Q: The target is the hemin ABC transporter ATP-binding protein.

Target sequence: MTVDPAGDTTGGTPGGTPGEPVLTAAGLSVHTPAARLLDDITLTVRAGELLAIVGPNGAGKSTLLAALAGDRPAPRTRTTGEVSLFGRPVGSYRPGALARLRAVLPQSGTPRFPFTVEDVVRLGRAPWPPDRDRDDAAVGTALAIADVAHLTARRCTDLSGGEQARVSLARVLAQDTPVLLLDEPTAALDLRHTENVLMTARRMADAGRAVVVVVHDLNLAATHATTVAVLAGGRLRALGSPAEALTSTILTETYDHPVTVIDHPLRPVRLVLPAGLPAGQPLPPQSPGA

Starting binder: MKDYFEINDEYLDEAEEFLDSIEELLDNPDYISTYEILMYYYYLKLLYKKLKSSSKKTERIKKILERLEELIERFKELEDKRY

Folding the sequences together gives this model.
């Protein structure tokens, strides 16, 4: 199968056939002269998956996401191994073609200028040939998903940090690509917007896209992801379903702190609890029988 | 593209501050990620388009447009080297 650089879908599934590998890392290592940032990372992201990357600060999460995006992770880095996107080395794509296949929400902010919200979100369309109807539809959908449609005429510099974060996400969504790579997209968001973003990411994955998200909150990964990668010290400590990757043993070792994982009493998800229940109040570990 | 704000002295102050910050980044271009190169390129082109379409052709606006043309070219060159 040859992937169209425009990312157009056929047969009603964006980004390809469900379960198809779309983004792979094989033996991926990233070094600076002073340090090994990533060490022998192998993973596959498939159409239909929401992969959550979790791990302590300094684990290499942003480095991994940048390498998967085909970006240089940091100055003076050397990358070995291979990252492939739709079966081709990610570095073999021309910039415009790559921008039509994957969108990146980076962790760090950019220099500010008082562009309007609509201006910023519409820049997500820049990789595509101009098409008023498609661009208006993509921008409108992105504004609605990020809950910033009411802000379109506002200057981005006049927004709260949470509003600015949602505008940045809307710009990425407006790019309308089969692969999304999101670095801490909920970090500045309250509970409601965090849930909306992750539920949307899961819906996009369920509709056939491949979505990778870096999150710090292990319960968000447990609730929303189809797949979890636990990263520590630049190495992949676990990879699998939330139930397989988010265990008490794995997380206790990874975070160097007692972590208890229990079944949610009412939902088929895991709950991740840090050390120490309040004295005399153990959590009820009840779940319905299968 | 619609112009949602009047181009006044405050707007131009902010434009110059934006360009100053980008020029500082170019002192150490190895610290600009590949994604950021593309992002800055598009933002610079958007600002250029807004100022170029202005009915005002003050000397200040002309100078900002010249800085923008130089920066757009520098970021285009960085993109070509990275890809």
């Amino acid at each position: 199968m040859t992937v169209d650089p425009a990312g157009d879908t056929t047969g009603g599934t964006p980004g390809g056939t469900p379960g198809e590998p779309v983004l792979t890392a094989a033996g991926l290592s990233v070094h600076t002269p002073a340090a090994r940032l990533l060490d022998d990372i192998t993973l596959t992201v498939r159409a239909g998956e929401l992969l959550a990357i979790v791990g302590p600060n300094g684990a290499g999460k942003s480095t991994l996401l940048a390498a998967l995006a085909g970006d240089r992770p940091a100055p003076r880095t050397r990358t070995t191994g291979e990252v492939s996107l739709f079966g081709r080395p990610v570095g073999s794509y021309r910039p415009g073609a790559l921008a039509r296949l994957r969108a990146v929400l980076p962790q760090s902010g950019t220099p500010r200028f008082p562009f309007t919200v609509e201006d910023v979100v519409r820049l997500g369309r820049a990789p595509w040939p101009p098409d008023r109807d498609r661009d208006d539809a993509a921008v409108g959908t992105a504004l609605a998903i990020a809950d910033v449609a009411h802000l379109t005429a506002r200057r981005c510099t006049d927004l709260s940090g949470g509003e600015q974060a949602r505008v940045s996400l809307a710009r990425v969504l407006a790019q309308d690509t089969p692969v999304l790579l999101l670095d801490e997209p909920t970090a500045a968001l309250d509970l409601r917007h965090t849930e909306n973003v992750l539920m949307t990411a899961r819906r996009m994955a369920d509709a056939g896209r491949a979505v990778v998200v870096v999150v710090h909150d292990l319960n968000l990964a447990a609730t929303h992801a189809t797949t979890v990668a636990v990263l520590a010290g630049g190495r992949l400590r676990a990879l699998g379903s939330p139930a397989e990757a988010l265990t008490s043993t794995i997380l206790t070792e990874t975070y160097d702190h007692p972590v208890t994982v229990i079944d949610h009493p009412l939902r088929p998800v895991r709950l991740v609890l840090p050390a120490g229940l309040p004295a005399g109040q153990p959590l009820p570990p009840q779940s319905p029988g299968a | 593209m619609k112009d949602y704000f009047e181009i006044n002295d405050e707007y131009l102050d902010e434009a110059e501050e934006f360009l100053d910050s980008i020029e500082e980044l170019l002192d150490n271009p190895d610290y600009i990620s590949t994604y950021e190169i593309l992002m800055y390129y598009y933002y610079l082109k958007l600002l250029y388009k807004k100022l170029k379409s202005s009915s005002k052709k003050t000397e200040r606006i002309k100078k900002i447009l010249e800085r923008l043309e130089e920066l757009i070219e520098r970021f285009k060159e960085l993109e070509d080297k990275r890809y």

All structures and binding outcomes here are computed predictions, not measurements.

The first trial mutates the binder, Y to F at position 4 and F to Y at 18. These touch the target's T116 and its P111/F113, respectively. What is the expected effect on binding?

A: It is expected to enhance binding, so this becomes the current lead. Position 4 leaves the target and 18 keeps only F113, losses that don't explain the gain. Throughout, positions are the binder's, and names like F113 are the target's.

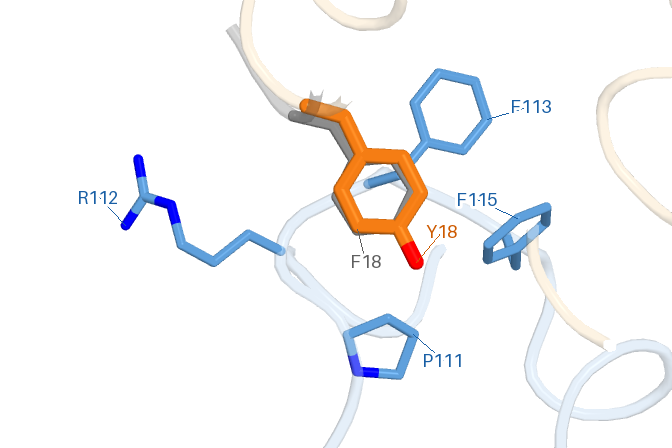
F to Y at position 18 near P111 and F113, with the old side chain gray, the new orange and target residues blue. Only one of the repeated predictions is pictured each time, with dashes for its possible hydrogen bonds; the text goes by what most predictions agree on, which may be fewer bonds.

Q: Next come F to I at position 4, now without steady contact, and Y to H at 35, which touches P106 and hydrogen-bonds with D71, V104 and R171. Does this sacrifice binding strength?

A: No, predicted strength is preserved, and the lead stays. Histidine keeps the D71 backbone bond and lies against V104 and P106, perhaps standing in as a flat ring.

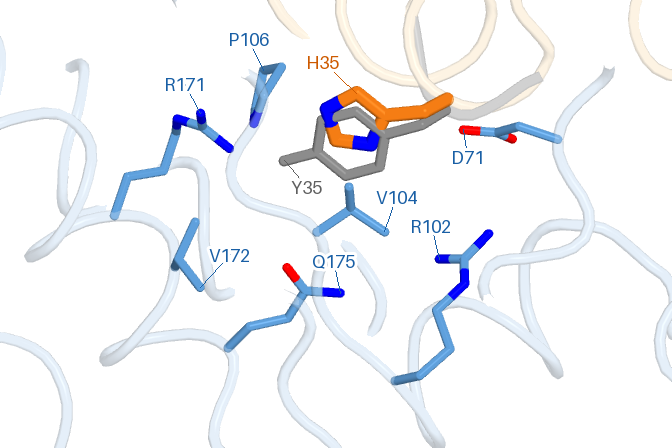
Y to H at position 35, near V104, P106 and R171.

Q: Take E to V at position 17 (no steady contact), M to A at 39 (touching R171), E to D at 79 (touching P95) and R to D at 82 (near R72). Is binding impaired?

A: No, it is predicted to hold, leaving the lead unchanged. Position 39 only grazes L123, 79 loosens from P95, and 82 leaves R72. Reduced repulsion may offset lost packing.

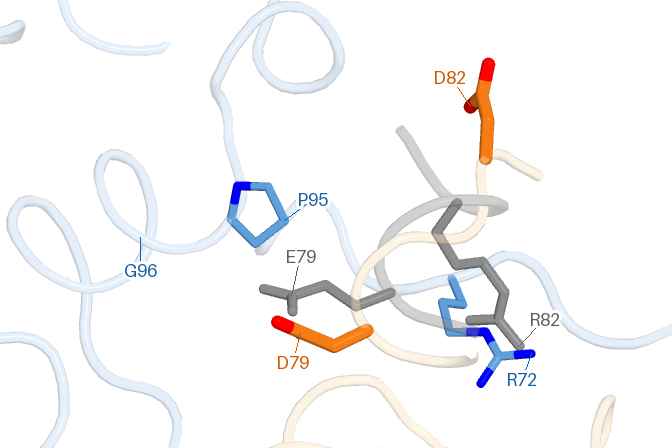
R to D at position 82 and E to D at 79, with R72 and P95.

Q: What should I expect from Y to T at position 11 (on F113), E to D at 14 (on F113/P114), Y to I at 43 (on P111/F115/L123) and R to E at 82 (near R72)?

A: Binding is expected to diminish, so these are dropped. Positions 11, 14 and 82 disengage, and 43 loses P111. Less cover over the target's nonpolar loop is a plausible cause.

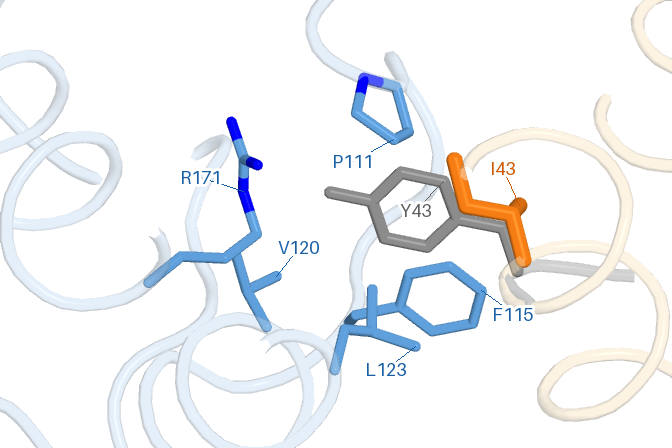
Y to I at position 43, near P111, F115 and L123.

Q: Is strength sacrificed by E to D at position 14 (on F113/P114), A to S at 15 (grazing F113), E to N at 17 (no steady contact) and E to M at 79 (on P95)?

A: No, modelled strength is similar, and the lead stands. Positions 14 and 15 keep their contacts, while 79 loses P95, suggesting that contact matters little.

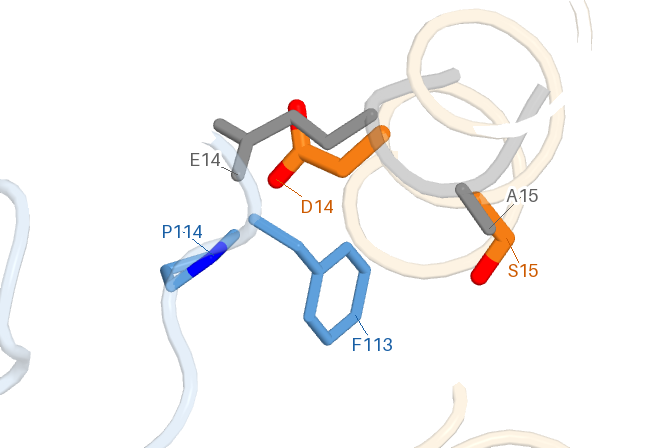
E to D at position 14 and A to S at 15, beside F113 and P114.

Q: Is binding impaired by Y to K at position 35 (on D71/V104/P106/R171) with L to V at 47 (on F113/F115)?

A: Yes, severely in the prediction, and neither is kept. Lysine forms a salt bridge with D71 but loses P106 and R171. Valine keeps its partners, though it may fill the space less well. Either could be responsible.

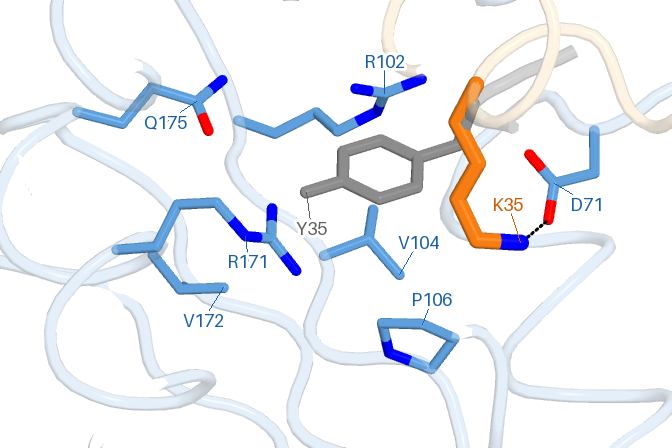
Y to K at position 35, near D71, V104 and P106.

Q: What is the expected effect of Y to F at position 18 (on F113) with Y to A at 43 (on P111/F115/L123)?

A: Stronger predicted binding, making this the current lead. Phenylalanine spans P111, F113 and P114, alanine meets F113 and F115, and position 14 gains bonds to R155 and T157. Removing bulk at 43 may let the target's loop settle differently.

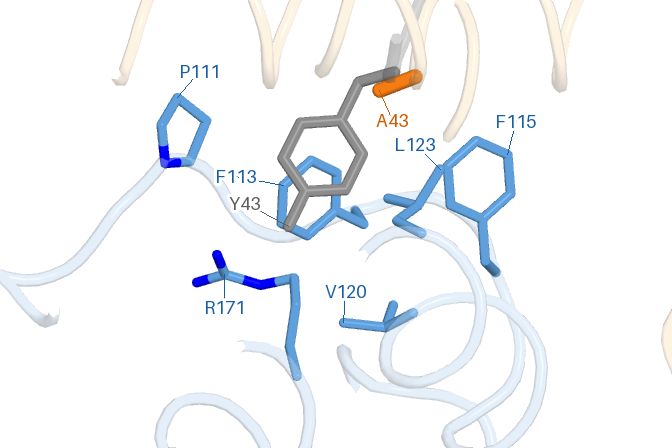
Y to A at position 43, near F113, F115 and L123.

Q: Consider F to I at position 4 (no steady contact), D to E at 30 (salt-bridged to R72), Y to D at 42 (on A126) and Y to Q at 83 (on R94/P95). Do they cost strength?

A: No, computed strength is about level, so the lead remains. Position 4 gains T116 and A153, 30 touches R72 without the bridge, 42 keeps A126, and 83 only brushes P95. Gains and losses may cancel.

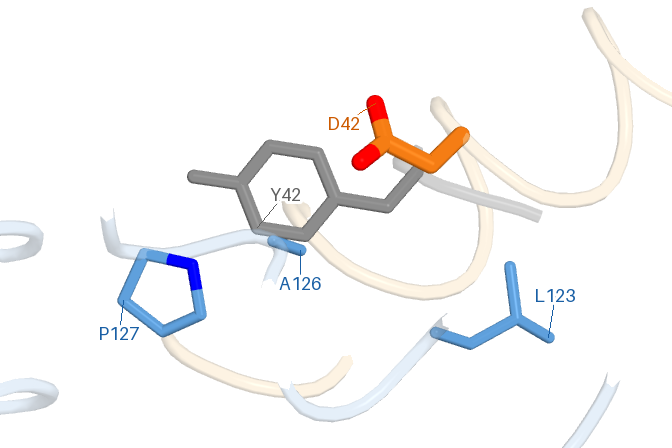
Y to D at position 42, beside A126 and P127.

Q: Does binding suffer with F to M at position 4 (no steady contact), M to L at 39 (on F113), L to A at 46 (on F115/L123) and L to Q at 47 (on P114/F115)?

A: Yes, predicted binding falls sharply, and the set is discarded. Position 39 adds L123 and R171, but 46 nearly detaches, 47 loses P114, and 50 loses its D119 salt bridge. Stripping leucines from around F115 probably weakens the hydrophobic packing.

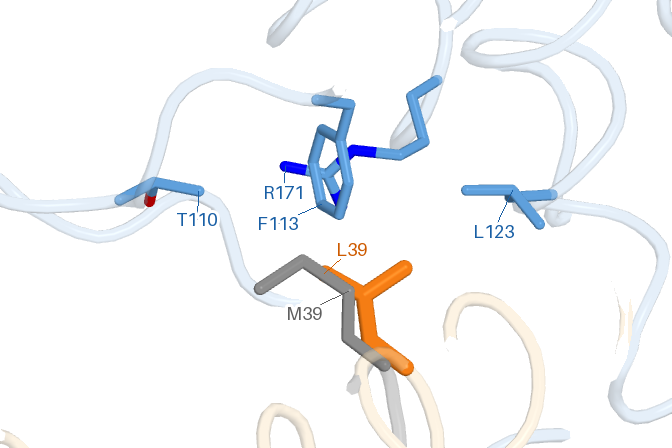
M to L at position 39, near F113, L123 and R171.

Q: Now take Y to F at position 11 (hydrogen-bonded to P114's backbone), E to D at 14 (bonded to R155/T157), A to S at 15 (grazing P114) and M to L at 39 (on F113). What effect is expected?

A: Binding is expected to improve, and all four enter the current lead. Position 11 loses its hydrogen bond and, like 15, just brushes P114. However, 14 adds P114, 39 adds R171, and 10 forms a salt bridge with R155. The fit may be closer, though no mutation can be credited alone.

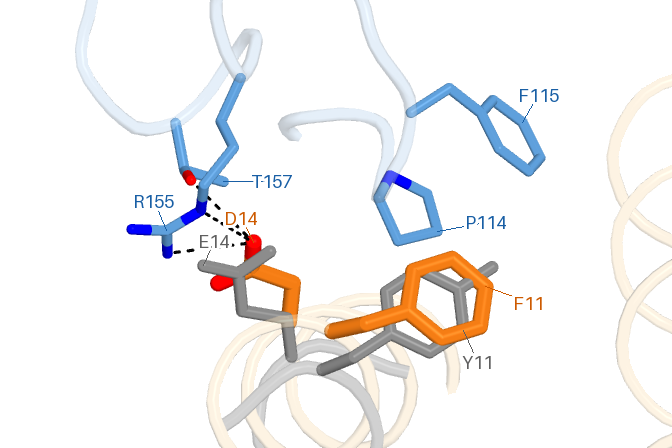
E to D at position 14 and Y to F at 11, with P114, R155 and T157.

Q: Is strength sacrificed by D to N at position 14 (on P114/R155/T157), S to V at 15 (grazing P114), Y to E at 42 (on A126/P127) and K to E at 50 (on F115/D119)?

A: Yes, modelled strength drops, so the lead stays. Valine rests on P114, but 42 loses P127, and the salt bridges from 14 to R155 and from 50 to D119 vanish. Those charge pairs likely matter.

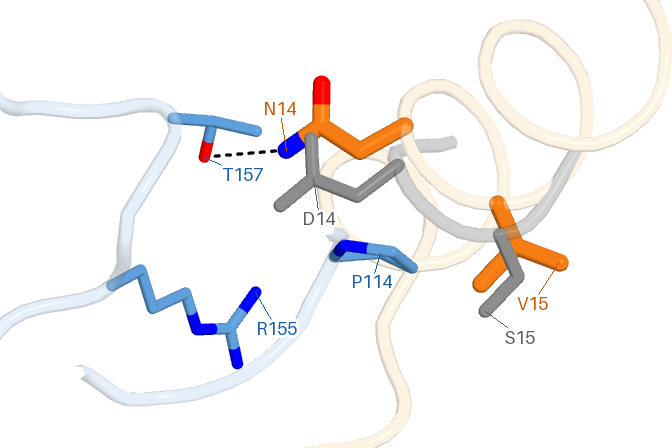
D to N at position 14 and S to V at 15, with P114, R155 and T157.

Q: Is binding impaired by F to L at position 11 (grazing P114), D to M at 30 (on R72/P75), Y to F at 35 (on V104/P106) and A to I at 43 (on F113)?

A: Yes, it is predicted to be much weaker, and none is retained. Position 30 loses its R72 bridge, while 35 keeps its partners. Isoleucine reaches F115 and L123 as position 46 loses both, which suggests crowding.

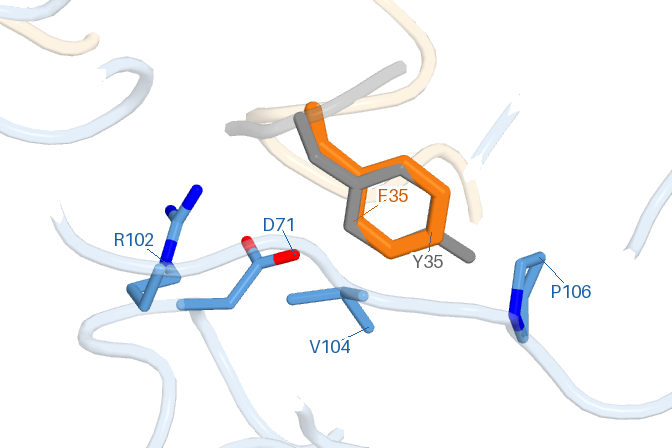
Y to F at position 35, near D71, V104 and P106.

Q: What is expected of D to N at position 14 (on P114/R155/T157), L to V at 39 (on F113/R171), L to E at 47 (on P114/F115) and E to L at 79 (on P95)?

A: A large loss of predicted binding, so the lead stands. Position 14 keeps only T157, 39 shifts to L123, 47 almost lets go, and 79 detaches. A charge beside nonpolar F115 and the lost R155 bridge could both contribute.

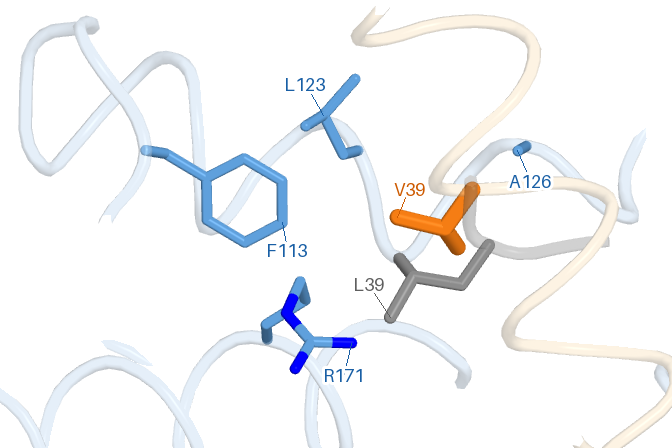
L to V at position 39, near F113, L123 and R171.

Q: Do E to D at position 10 (salt-bridged to R155), Y to W at 40 (on P111/F113), Y to F at 42 (on A126/P127) and R to N at 82 (on R72) sacrifice strength?

A: No, computed strength is preserved, with no change of lead. Position 10 keeps its bridge and 40 adds T110, perhaps balancing lost contacts with P127 and R72.

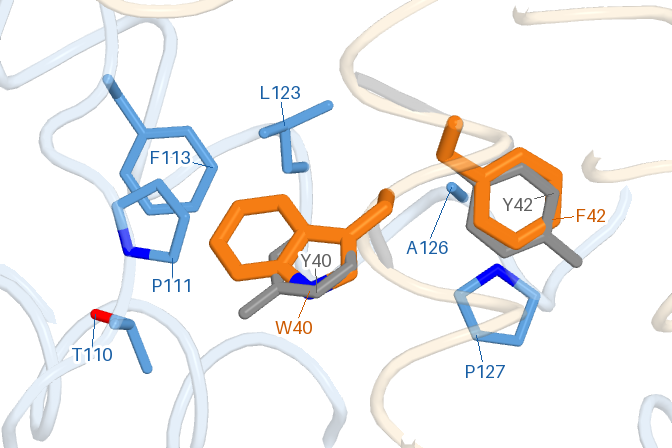
Y to W at position 40 and Y to F at 42, with T110, F113 and A126.

Q: Is binding impaired by F to K at position 18 (on P111/F113/P114) with D to Q at 30 (on R72/P75)?

A: Yes, predicted binding weakens, and both are dropped. Lysine trades P114 for positively charged R112, and glutamine keeps only P75. A ring probably suits the proline-rich loop better than a like charge does.

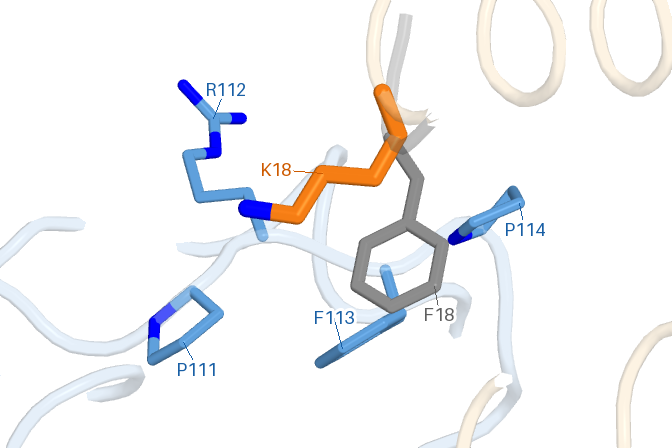
F to K at position 18, near P111, R112 and F113.

Q: What effect should E to Q at position 10 (salt-bridged to R155) and D to E at 30 (salt-bridged to R72) have?

A: Essentially none is expected, and the lead remains. They touch R155 and P75, respectively, but both bridges go, so these two seem dispensable.

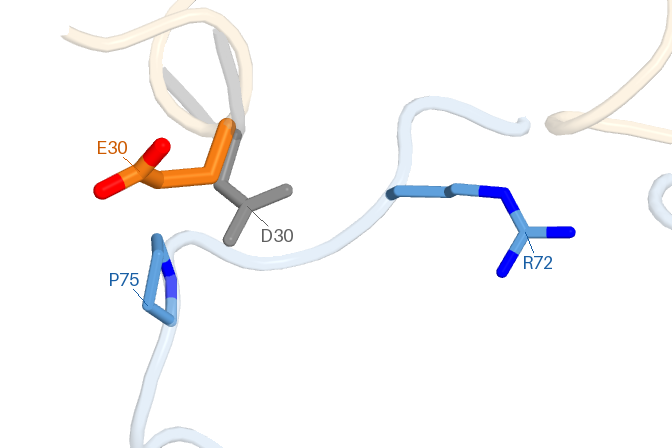
D to E at position 30, beside R72 and P75.

Q: Does L to F at position 39 (on F113/R171) with K to E at 50 (on F115/D119) sacrifice strength?

A: Yes, modelled strength declines, and neither is kept. Phenylalanine adds L123, but glutamate disengages, plausibly repelled by D119.

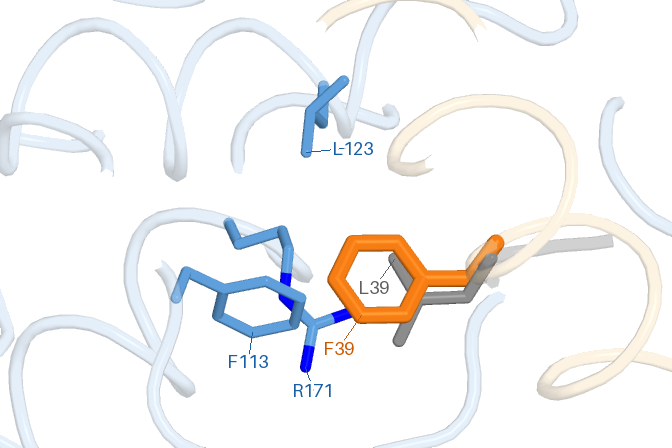
L to F at position 39, near F113, L123 and R171.

Q: Which design is best overall?

A: The lead from the tenth trial: MKDFFEINDEFLDDSEEFLDSIEELLDNPDYISTYEILLYYYALKLLYKKLKSSSKKTERIKKILERLEELIERFKELEDKRY

It carries Y to F at positions 4 and 11, E to D at 14, A to S at 15, M to L at 39 and Y to A at 43. Its predicted binding is far better than the starting design's, with a confidently modelled interface.

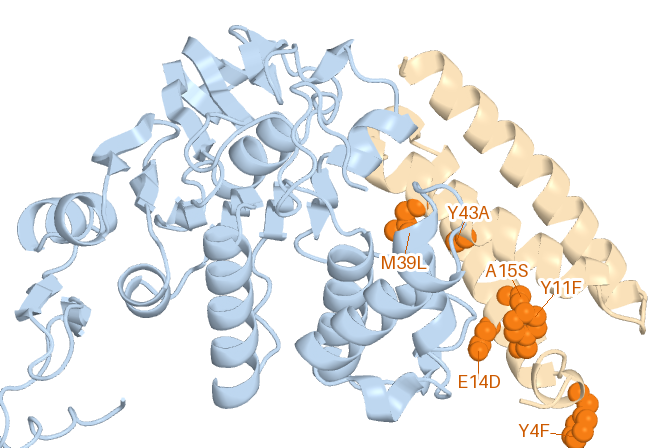
The final complex, with the target pale blue, the binder pale orange and side chains differing from the start as orange spheres.

Q: What does this target want from a binder?

A: The predictions favor nonpolar cover for the target's P111 to F115 loop and L123: aromatic rings at positions 18 and 40, leucines at 39, 46 and 47, and a small alanine at 43. Around that patch, they favor aspartate at 14 for R155 and T157, lysine at 50 for D119, and tyrosine at 35 against V104 and P106, where histidine is tolerated.

They disfavor shorter or polar replacements at 47, isoleucine at 43, lysine at 18 or 35, asparagine at 14 and glutamate at 50. Because the mutations come in groups, each of these preferences is an inference.